An aspartate that directly follows two phenylalanines puts a negative charge beside a pair of greasy rings in YMR310C, a putative methyltransferase from Saccharomyces cerevisiae. This protein is our target, and the binder is a nanobody.

The target sequence: MSSTRKFKKVEKPLSQTRHYSLCIPTTLVSDCRNLSQITHKVYQVAKFASLFNVSEVVILEDNSQVDATKKKISTAKLILALLQYFVTPPYLRNTVFNEKFRPYLTAASKLPRLSTLPFTRYQKQDHGRYREGLTIKMQKPTLARKKIGKVFKQTKYINIGKSKALALQSQLVPINARVTIDTITRKIVSPQEAYGDFTGLDSQYGYYTRIASSFTDLFMKGPLKEGYTQSVYVPLTTRDTSIPELSSLPTAETNPHILLVFSTWDTLARAFKLDQDQFVDCQGPQEFFDAQLPCPVSNSDVADAIPMTLTTLSTVF

The starting nanobody: DVQLVESGGGLVQPGGSLRLSCAASGRTFSNYAVGWFRQAPGKEREFIGAISGSGKSIYYADSVKGRFTISRDNSKNTLYLQMNSLRPEDTAVYYCAAQRFKSLYPSGYDYWGQGTLVTVSS

Predicted structure:
Amino acid sequence: MSSTRKFKKVEKPLSQTRHYSLCIPTTLVSDCRNLSQITHKVYQVAKFASLFNVSEVVILEDNSQVDATKKKISTAKLILALLQYFVTPPYLRNTVFNEKFRPYLTAASKLPRLSTLPFTRYQKQDHGRYREGLTIKMQKPTLARKKIGKVFKQTKYINIGKSKALALQSQLVPINARVTIDTITRKIVSPQEAYGDFTGLDSQYGYYTRIASSFTDLFMKGPLKEGYTQSVYVPLTTRDTSIPELSSLPTAETNPHILLVFSTWDTLARAFKLDQDQFVDCQGPQEFFDAQLPCPVSNSDVADAIPMTLTTLSTVF
Amino acid sequence: DVQLVESGGGLVQPGGSLRLSCAASGRTFSNYAVGWFRQAPGKEREFIGAISGSGKSIYYADSVKGRFTISRDNSKNTLYLQMNSLRPEDTAVYYCAAQRFKSLYPSGYDYWGQGTLVTVSS
């Protein structure tokens, strides 16, 4: 739902740590009866993804459930917009999100800001050296009338939520892109340079978000060119599978990227069935997982399972 | 450890066919999912497809689906890539790679061959 341009894919995370991607199904909100309940559920996902410095949140579409809310946008697109909203600085929200989506974001505007995000801590205590910004069209002075019919696709101007846009020192960048800025040097910097605790996959602070419409989209079309180091199934209900129990994680020094798939087996099976023509002689979804975890609580809600799982991985493994 | 050696590269006309082989030595080949990658000059490495350790699960990237066939012969410790209906954009150095696990997906490749060049030009 955000129309912001991706600046470029990151080849590898900059920090030497274990990087997690969370896969959540659209059925996460299947028992929600209104927008407020959906928004709260997604807020809990965003909260814990931010707290644990999760690199990516992937939304797996499962269209098997009836949408009781009768909204005009798909459930996957609503979840995506809400996840992006919660990691968008408040001063950029009206610019980043299309006006048509504002009714879907009303409940989100009333929820507490995520205090772990640097631009929440930042606005009062660090004197504003580093800011998140949005690149905007260059204002044409009198000299611009020499260019007939051309629109600049690049800019030096960044909306940082102040009355006047910041001009970059010596860079031209694509318009409509989220960036992290050093306001003293007037240069774009990596979020890790600015904030230190960044594990995301984008040129902006926050987890990367995407929709996976199929099993292939989940595993093969993510932002990392070489894919995930390890894929772990996190069941929400007890099912007999042939996936071995998780016994170890790759060490942090190898910069592993671990996909955690929070789902019922039925959701995975439906997604796999959509793609089965791309796989020859594949026995089923189990072949895409290196390990599984025990179901944290029988019939777990995804929003509760996320912090339980991430805590276990950080303290036990 | 496993060592991987690709062979079968060469010059071929558009529309032609070529078969690449990847010979593995060292540890038991059937313990590894293996895959093919390619890298065109000045471009980033592209995942082509992979086959599970048992040979029962095979994935192809959209760019080659229907034209390329991956197979393995675990008794000979060999991975094959049959390339048909070749196009100039298929010109690249082709690599085979093996994962530590039997799982079929495009990450966690720990062992790489040196590559074999395929040139498709008229």

Every structure and outcome here comes from a structure prediction model, not an experiment, and real binding may differ. Residues are numbered sequentially along each chain, not by an antibody scheme, and all those above 200 belong to the target. Each mutant is built on and compared with the incumbent, the best design so far. At first that is the starting nanobody, which the model cannot place on the target with confidence.

The first mutant pairs Y59->F in CDR2 with F101->R in CDR3, and predicted binding is unchanged. Removing a hydroxyl from one loop and adding a positive charge to another leaves the placement just as uncertain, so neither substitution is kept.

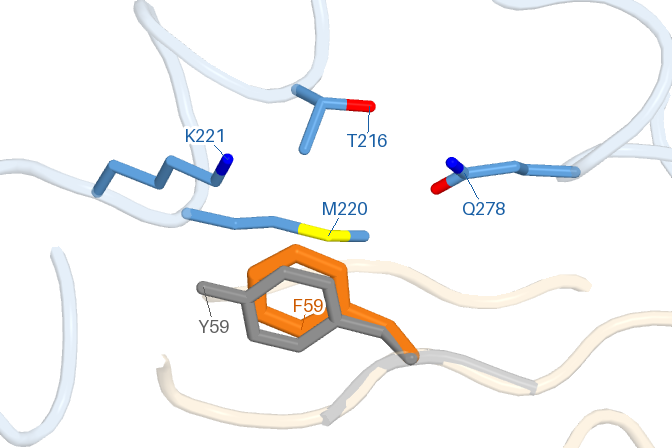
Y59->F near target T216, M220, K221 and Q278, with the old binder laid onto the new pose, the old side chain in gray, the new one in orange and target residues in blue. These views use one predicted model apiece and draw its polar contacts as dashes; the text counts only contacts that most of the models share.

With I58->F in CDR2 and Y105->N in CDR3, predicted binding stays equally poor. There are still no reliable contacts to interpret, and the starting design remains the incumbent.

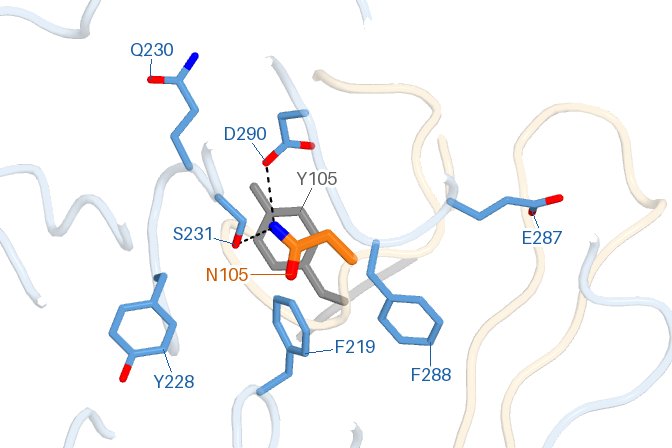
Y105->N among target residues including F219, Q230, F288 and D290.

Three CDR3 substitutions, F101->R, L104->I and Y105->K, are together predicted to be helpful. The nanobody now settles into a definite position, where R101 and K105 both form salt bridges with the target's aspartate, D290. K105 also lies against F288 and hydrogen bonds to its backbone, while I104 rests on M220.

Lysine plausibly suits this spot because its hydrocarbon stem can lie along a ring while its charged tip reaches the acid. F101->R did not rescue the first mutant, which hints that the other changes matter, but none is tested alone here. All three pass into the new incumbent.

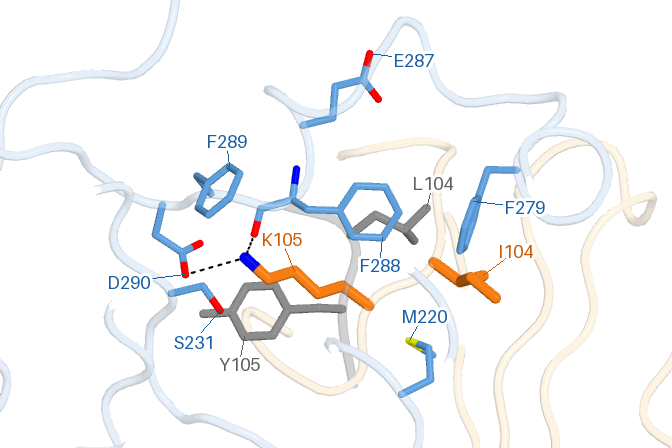
Y105->K and L104->I with target residues including M220, E287, F288 and D290.

Next come R101->F, K102->G and I104->L, and predicted binding is greatly improved. F101 gives up the salt bridge but still leans on D290. G102 has no lasting contact, whereas the lysine touched D281. Residue 104 moves from M220 to E287 and F288, making a backbone-to-backbone hydrogen bond with E287.

The whole nanobody shifts as well. Its S57 gains contact with C282 and a hydrogen bond to E287, and its E44 meets K225, while framework residues R45, E46 and F47 lose contacts with K225 or E226. Glycine's flexibility may let CDR3 settle differently, though the three substitutions cannot be separated. This mutant becomes the incumbent, differing from the start only by K102->G and Y105->K.

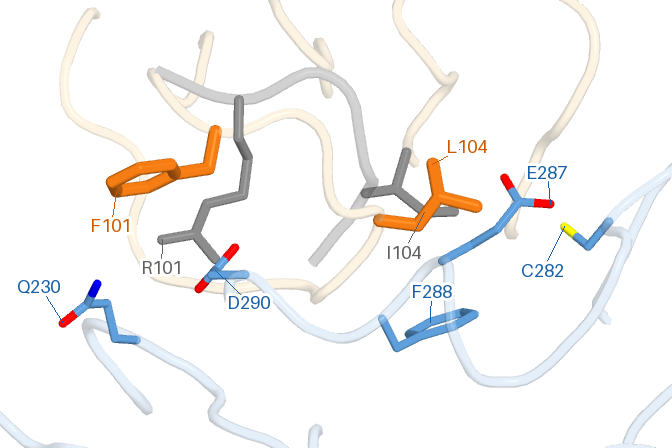
I104->L and R101->F near target Q230, C282, E287, F288 and D290, with the old binder laid onto the new pose.

Combining R27->F in CDR1 with G102->K is predicted to diminish binding sharply. The model no longer finds a convincing placement, although neither replaced residue had a steady hold on the target. Lost side-chain contacts therefore do not explain the result; one possibility is that this CDR3 shape needs glycine's freedom. The incumbent stays.

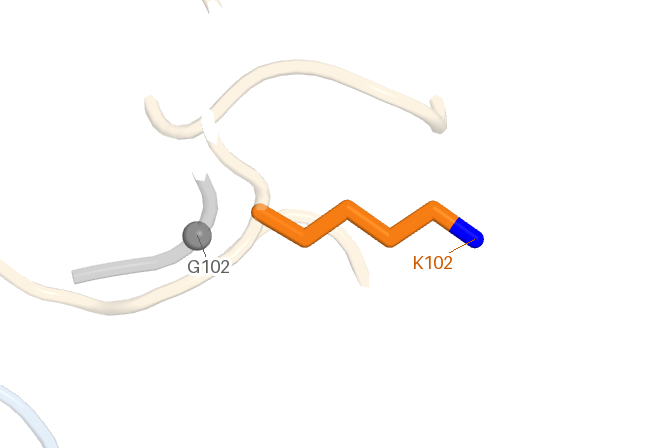
G102->K, with no target residue close enough to be drawn.

The mutant carrying K56->R and F101->W is far less likely to bind, by the model. R56 rests on Q283, where the lysine only grazed V280 and D281. W101 stays against D290, reaches Q230 and hydrogen bonds to the backbone of T229.

Other contacts appear too, but the binder's S57 loses its hydrogen bonds to D281 and E287, and Y59 leaves F288 while gaining M220. The larger side chains may win local contacts at the cost of CDR2's fit. Both are dropped.

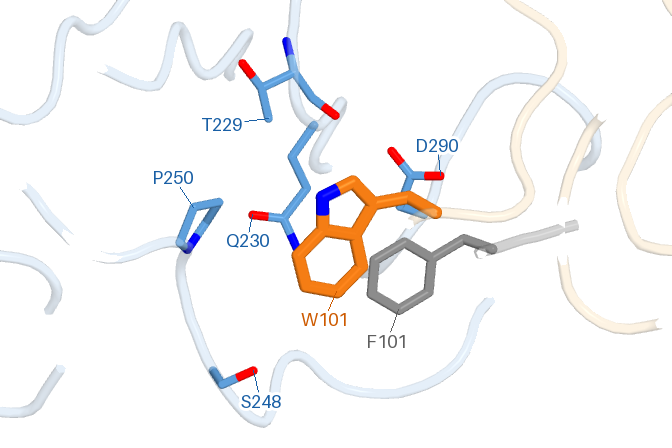
F101->W with target T229, Q230, S248, P250 and D290.

V64->E in the framework, together with L104->I, is predicted to be very harmful. L104 had been seated against E287 and F288, and now the whole placement is uncertain. V64 had no steady target contact, so a charge there might act indirectly, by disturbing the framework next to CDR2. The pair leaves the cause unresolved, and the incumbent holds.

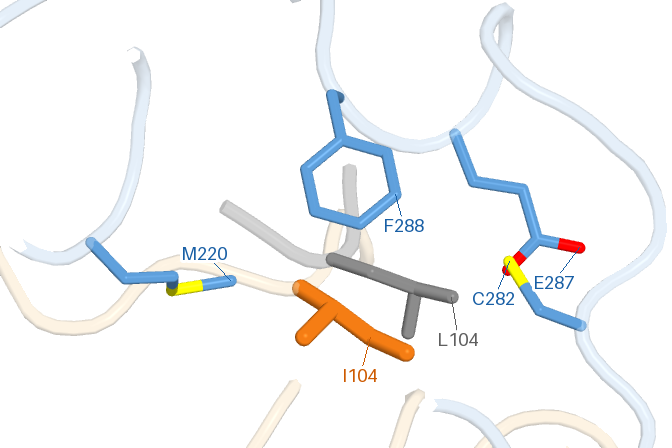
L104->I beside target M220, C282, E287 and F288.

R27->F and G102->K return alongside K105->R, and predicted binding is greatly reduced. In the incumbent, K105 lies against F219 and Q230 and pairs with D290, while the mutant has no dependable placement. Arginine keeps the charge, and the other two substitutions already did similar damage without it, so this says little about arginine at 105. Nothing is carried forward.

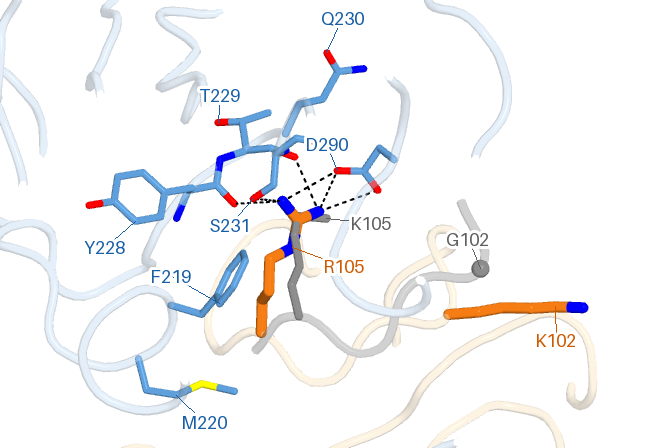
K105->R and G102->K with target residues including F219, Y228, Q230 and D290.

The combination of R27->F, K56->G, Y59->F and L104->I is predicted to boost binding. F59 keeps the tyrosine's contacts with T216, Q278, F279 and F288 and adds M220, so a ring without a hydroxyl may better suit this largely nonpolar patch. I104 preserves leucine's packing and its backbone hydrogen bond to E287. G56 only brushes V280, D281 and C282, F27 has no lasting contact, and S57 loses its hydrogen bond to the D281 backbone.

The four share the credit and all enter the new incumbent. Since F27 and I104 are acceptable here, suspicion for the earlier setbacks falls more on G102->K and V64->E.

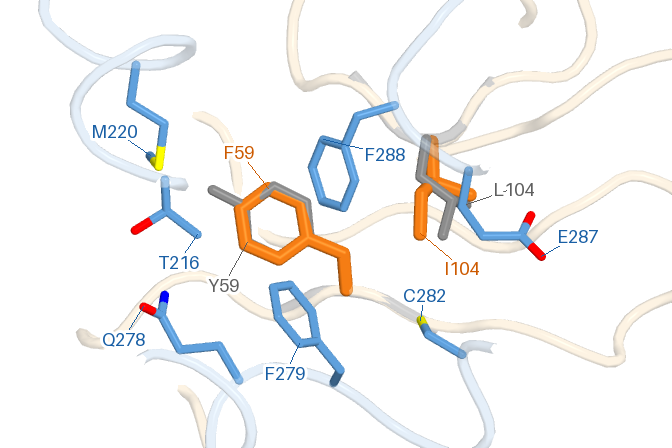
Y59->F and L104->I with target residues including T216, M220, F279, E287 and F288.

F101->R with S107->T is predicted to be harmless, with no clear gain. R101 keeps phenylalanine's contacts with Q230 and D290, adding a salt bridge to D290 and a hydrogen bond to the T229 backbone. T107, like serine, sits against G227 and Y228 and hydrogen bonds to the latter's backbone. Elsewhere S57 regains its bond to D281, but the binder's D62 approaches the like-charged D277, which might offset the gains. The incumbent is retained.

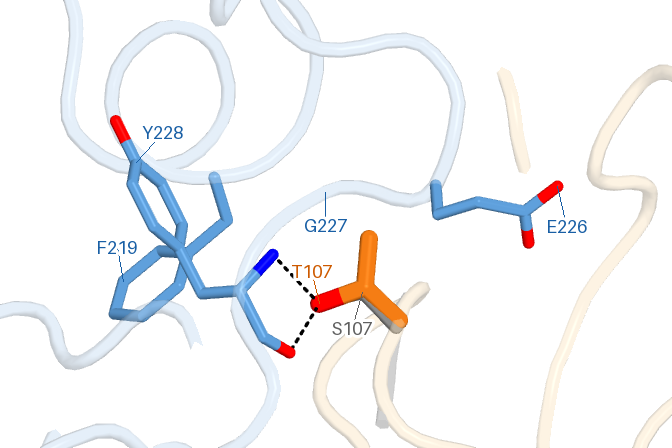
S107->T beside target F219, E226, G227 and Y228.

With G56->Y and S103->R, the model finds the nanobody much less likely to bind, and can no longer position it reliably. S103 had nestled against F288 and F289 while hydrogen bonding to D290. Arginine may be too bulky there despite its complementary charge, or tyrosine may crowd the target loop around D281. Neither is kept.

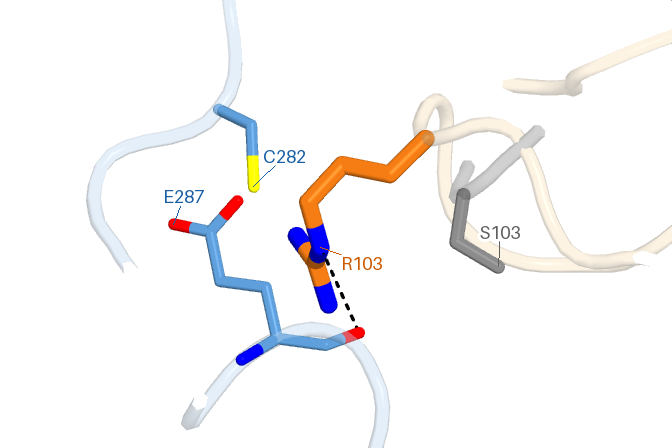
S103->R near target C282 and E287, with the old binder laid onto the new pose.

On its own, F101->R leaves predicted binding essentially unchanged. Arginine again bonds to D290 and the T229 backbone, though it loses the ring's contact with Q230. K105 gains contact with F219 and F288, and D62 again nears D277. An extra salt bridge may be worth little when D290 already has K105 as a partner. The incumbent keeps F101.

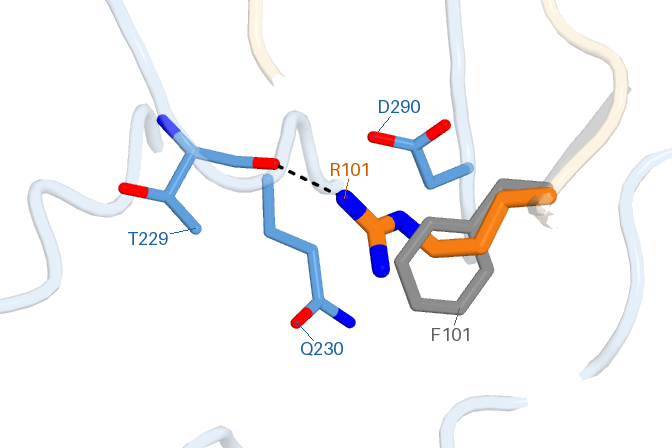
F101->R with target T229, Q230 and D290.

Making R100->S, F101->R and S107->T together is also predicted to be harmless. Position 100 has no steady target contact with either side chain, T107 mimics serine, and R101 lies against Q230 and D290 without a salt bridge. The framework loses the R45 salt bridge to E226 and the F47 contact with M220, while D62 moves up to D277 and Q278. With no net advantage, the incumbent stands.

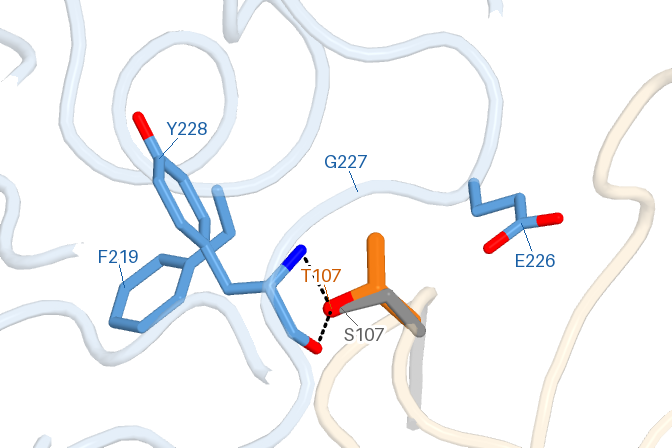
S107->T in this triple mutant, with target F219, E226, G227 and Y228.

When D62->V accompanies F101->R and S107->T, predicted binding is about the same as the incumbent's. V62 sits against Q278, which aspartate only skimmed, and positions 101 and 107 keep their contacts. The salt bridges from R45 to E226 and from K65 to D277 disappear. Removing the acid at 62 brings no overall gain, which weakens the idea that its repulsion was masking a benefit of R101. These substitutions are not adopted.

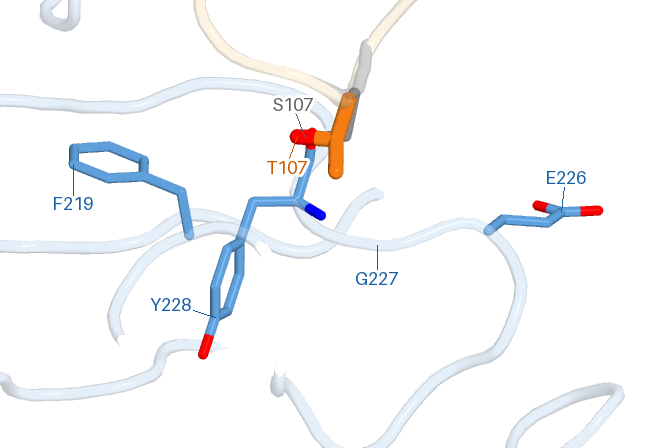
S107->T shown against target F219, E226, G227 and Y228.

The best design overall is therefore the ninth mutant, whose predicted binding is greatly improved over the start. It carries R27->F, K56->G, Y59->F, K102->G, L104->I and Y105->K.

Its sequence: DVQLVESGGGLVQPGGSLRLSCAASGFTFSNYAVGWFRQAPGKEREFIGAISGSGGSIFYADSVKGRFTISRDNSKNTLYLQMNSLRPEDTAVYYCAAQRFGSIKPSGYDYWGQGTLVTVSS

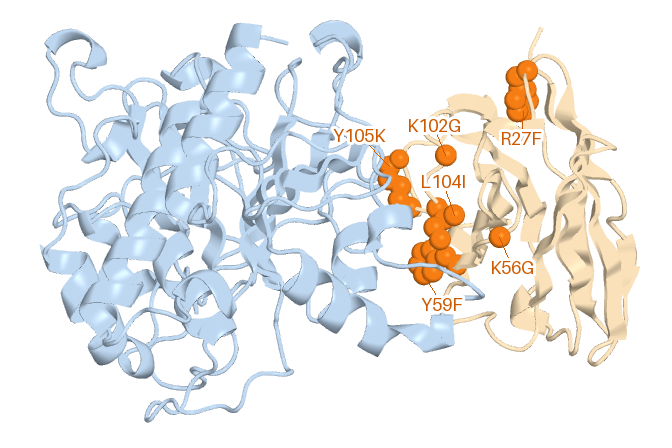
The whole final complex, with the target in pale blue, the binder in pale orange and side chains that differ from the start as orange spheres.

The predictions favor a binder that serves both the target's D290 and the nonpolar surface around F288 and M220. In CDR3, that means lysine at 105 for the salt bridge, a small hydrogen-bonding serine at 103, leucine or isoleucine at 104, and apparently a flexible glycine at 102. P106 covers F219 and M220, while position 101 accepts phenylalanine or arginine and 107 accepts serine or threonine.

In and around CDR2, the favored design has an aromatic ring at 59, S57 bonded to E287, and the backbones of I58 and Y60 paired with V280 and Q278. Framework residues E44, R45 and K65 add salt bridges, though the latter two seem dispensable.

The predictions argue against lysine at 102, a negative charge at 64, and bulkier residues at 56 combined with tryptophan at 101 or arginine at 103. Each of these warnings rests on substitutions made in combination.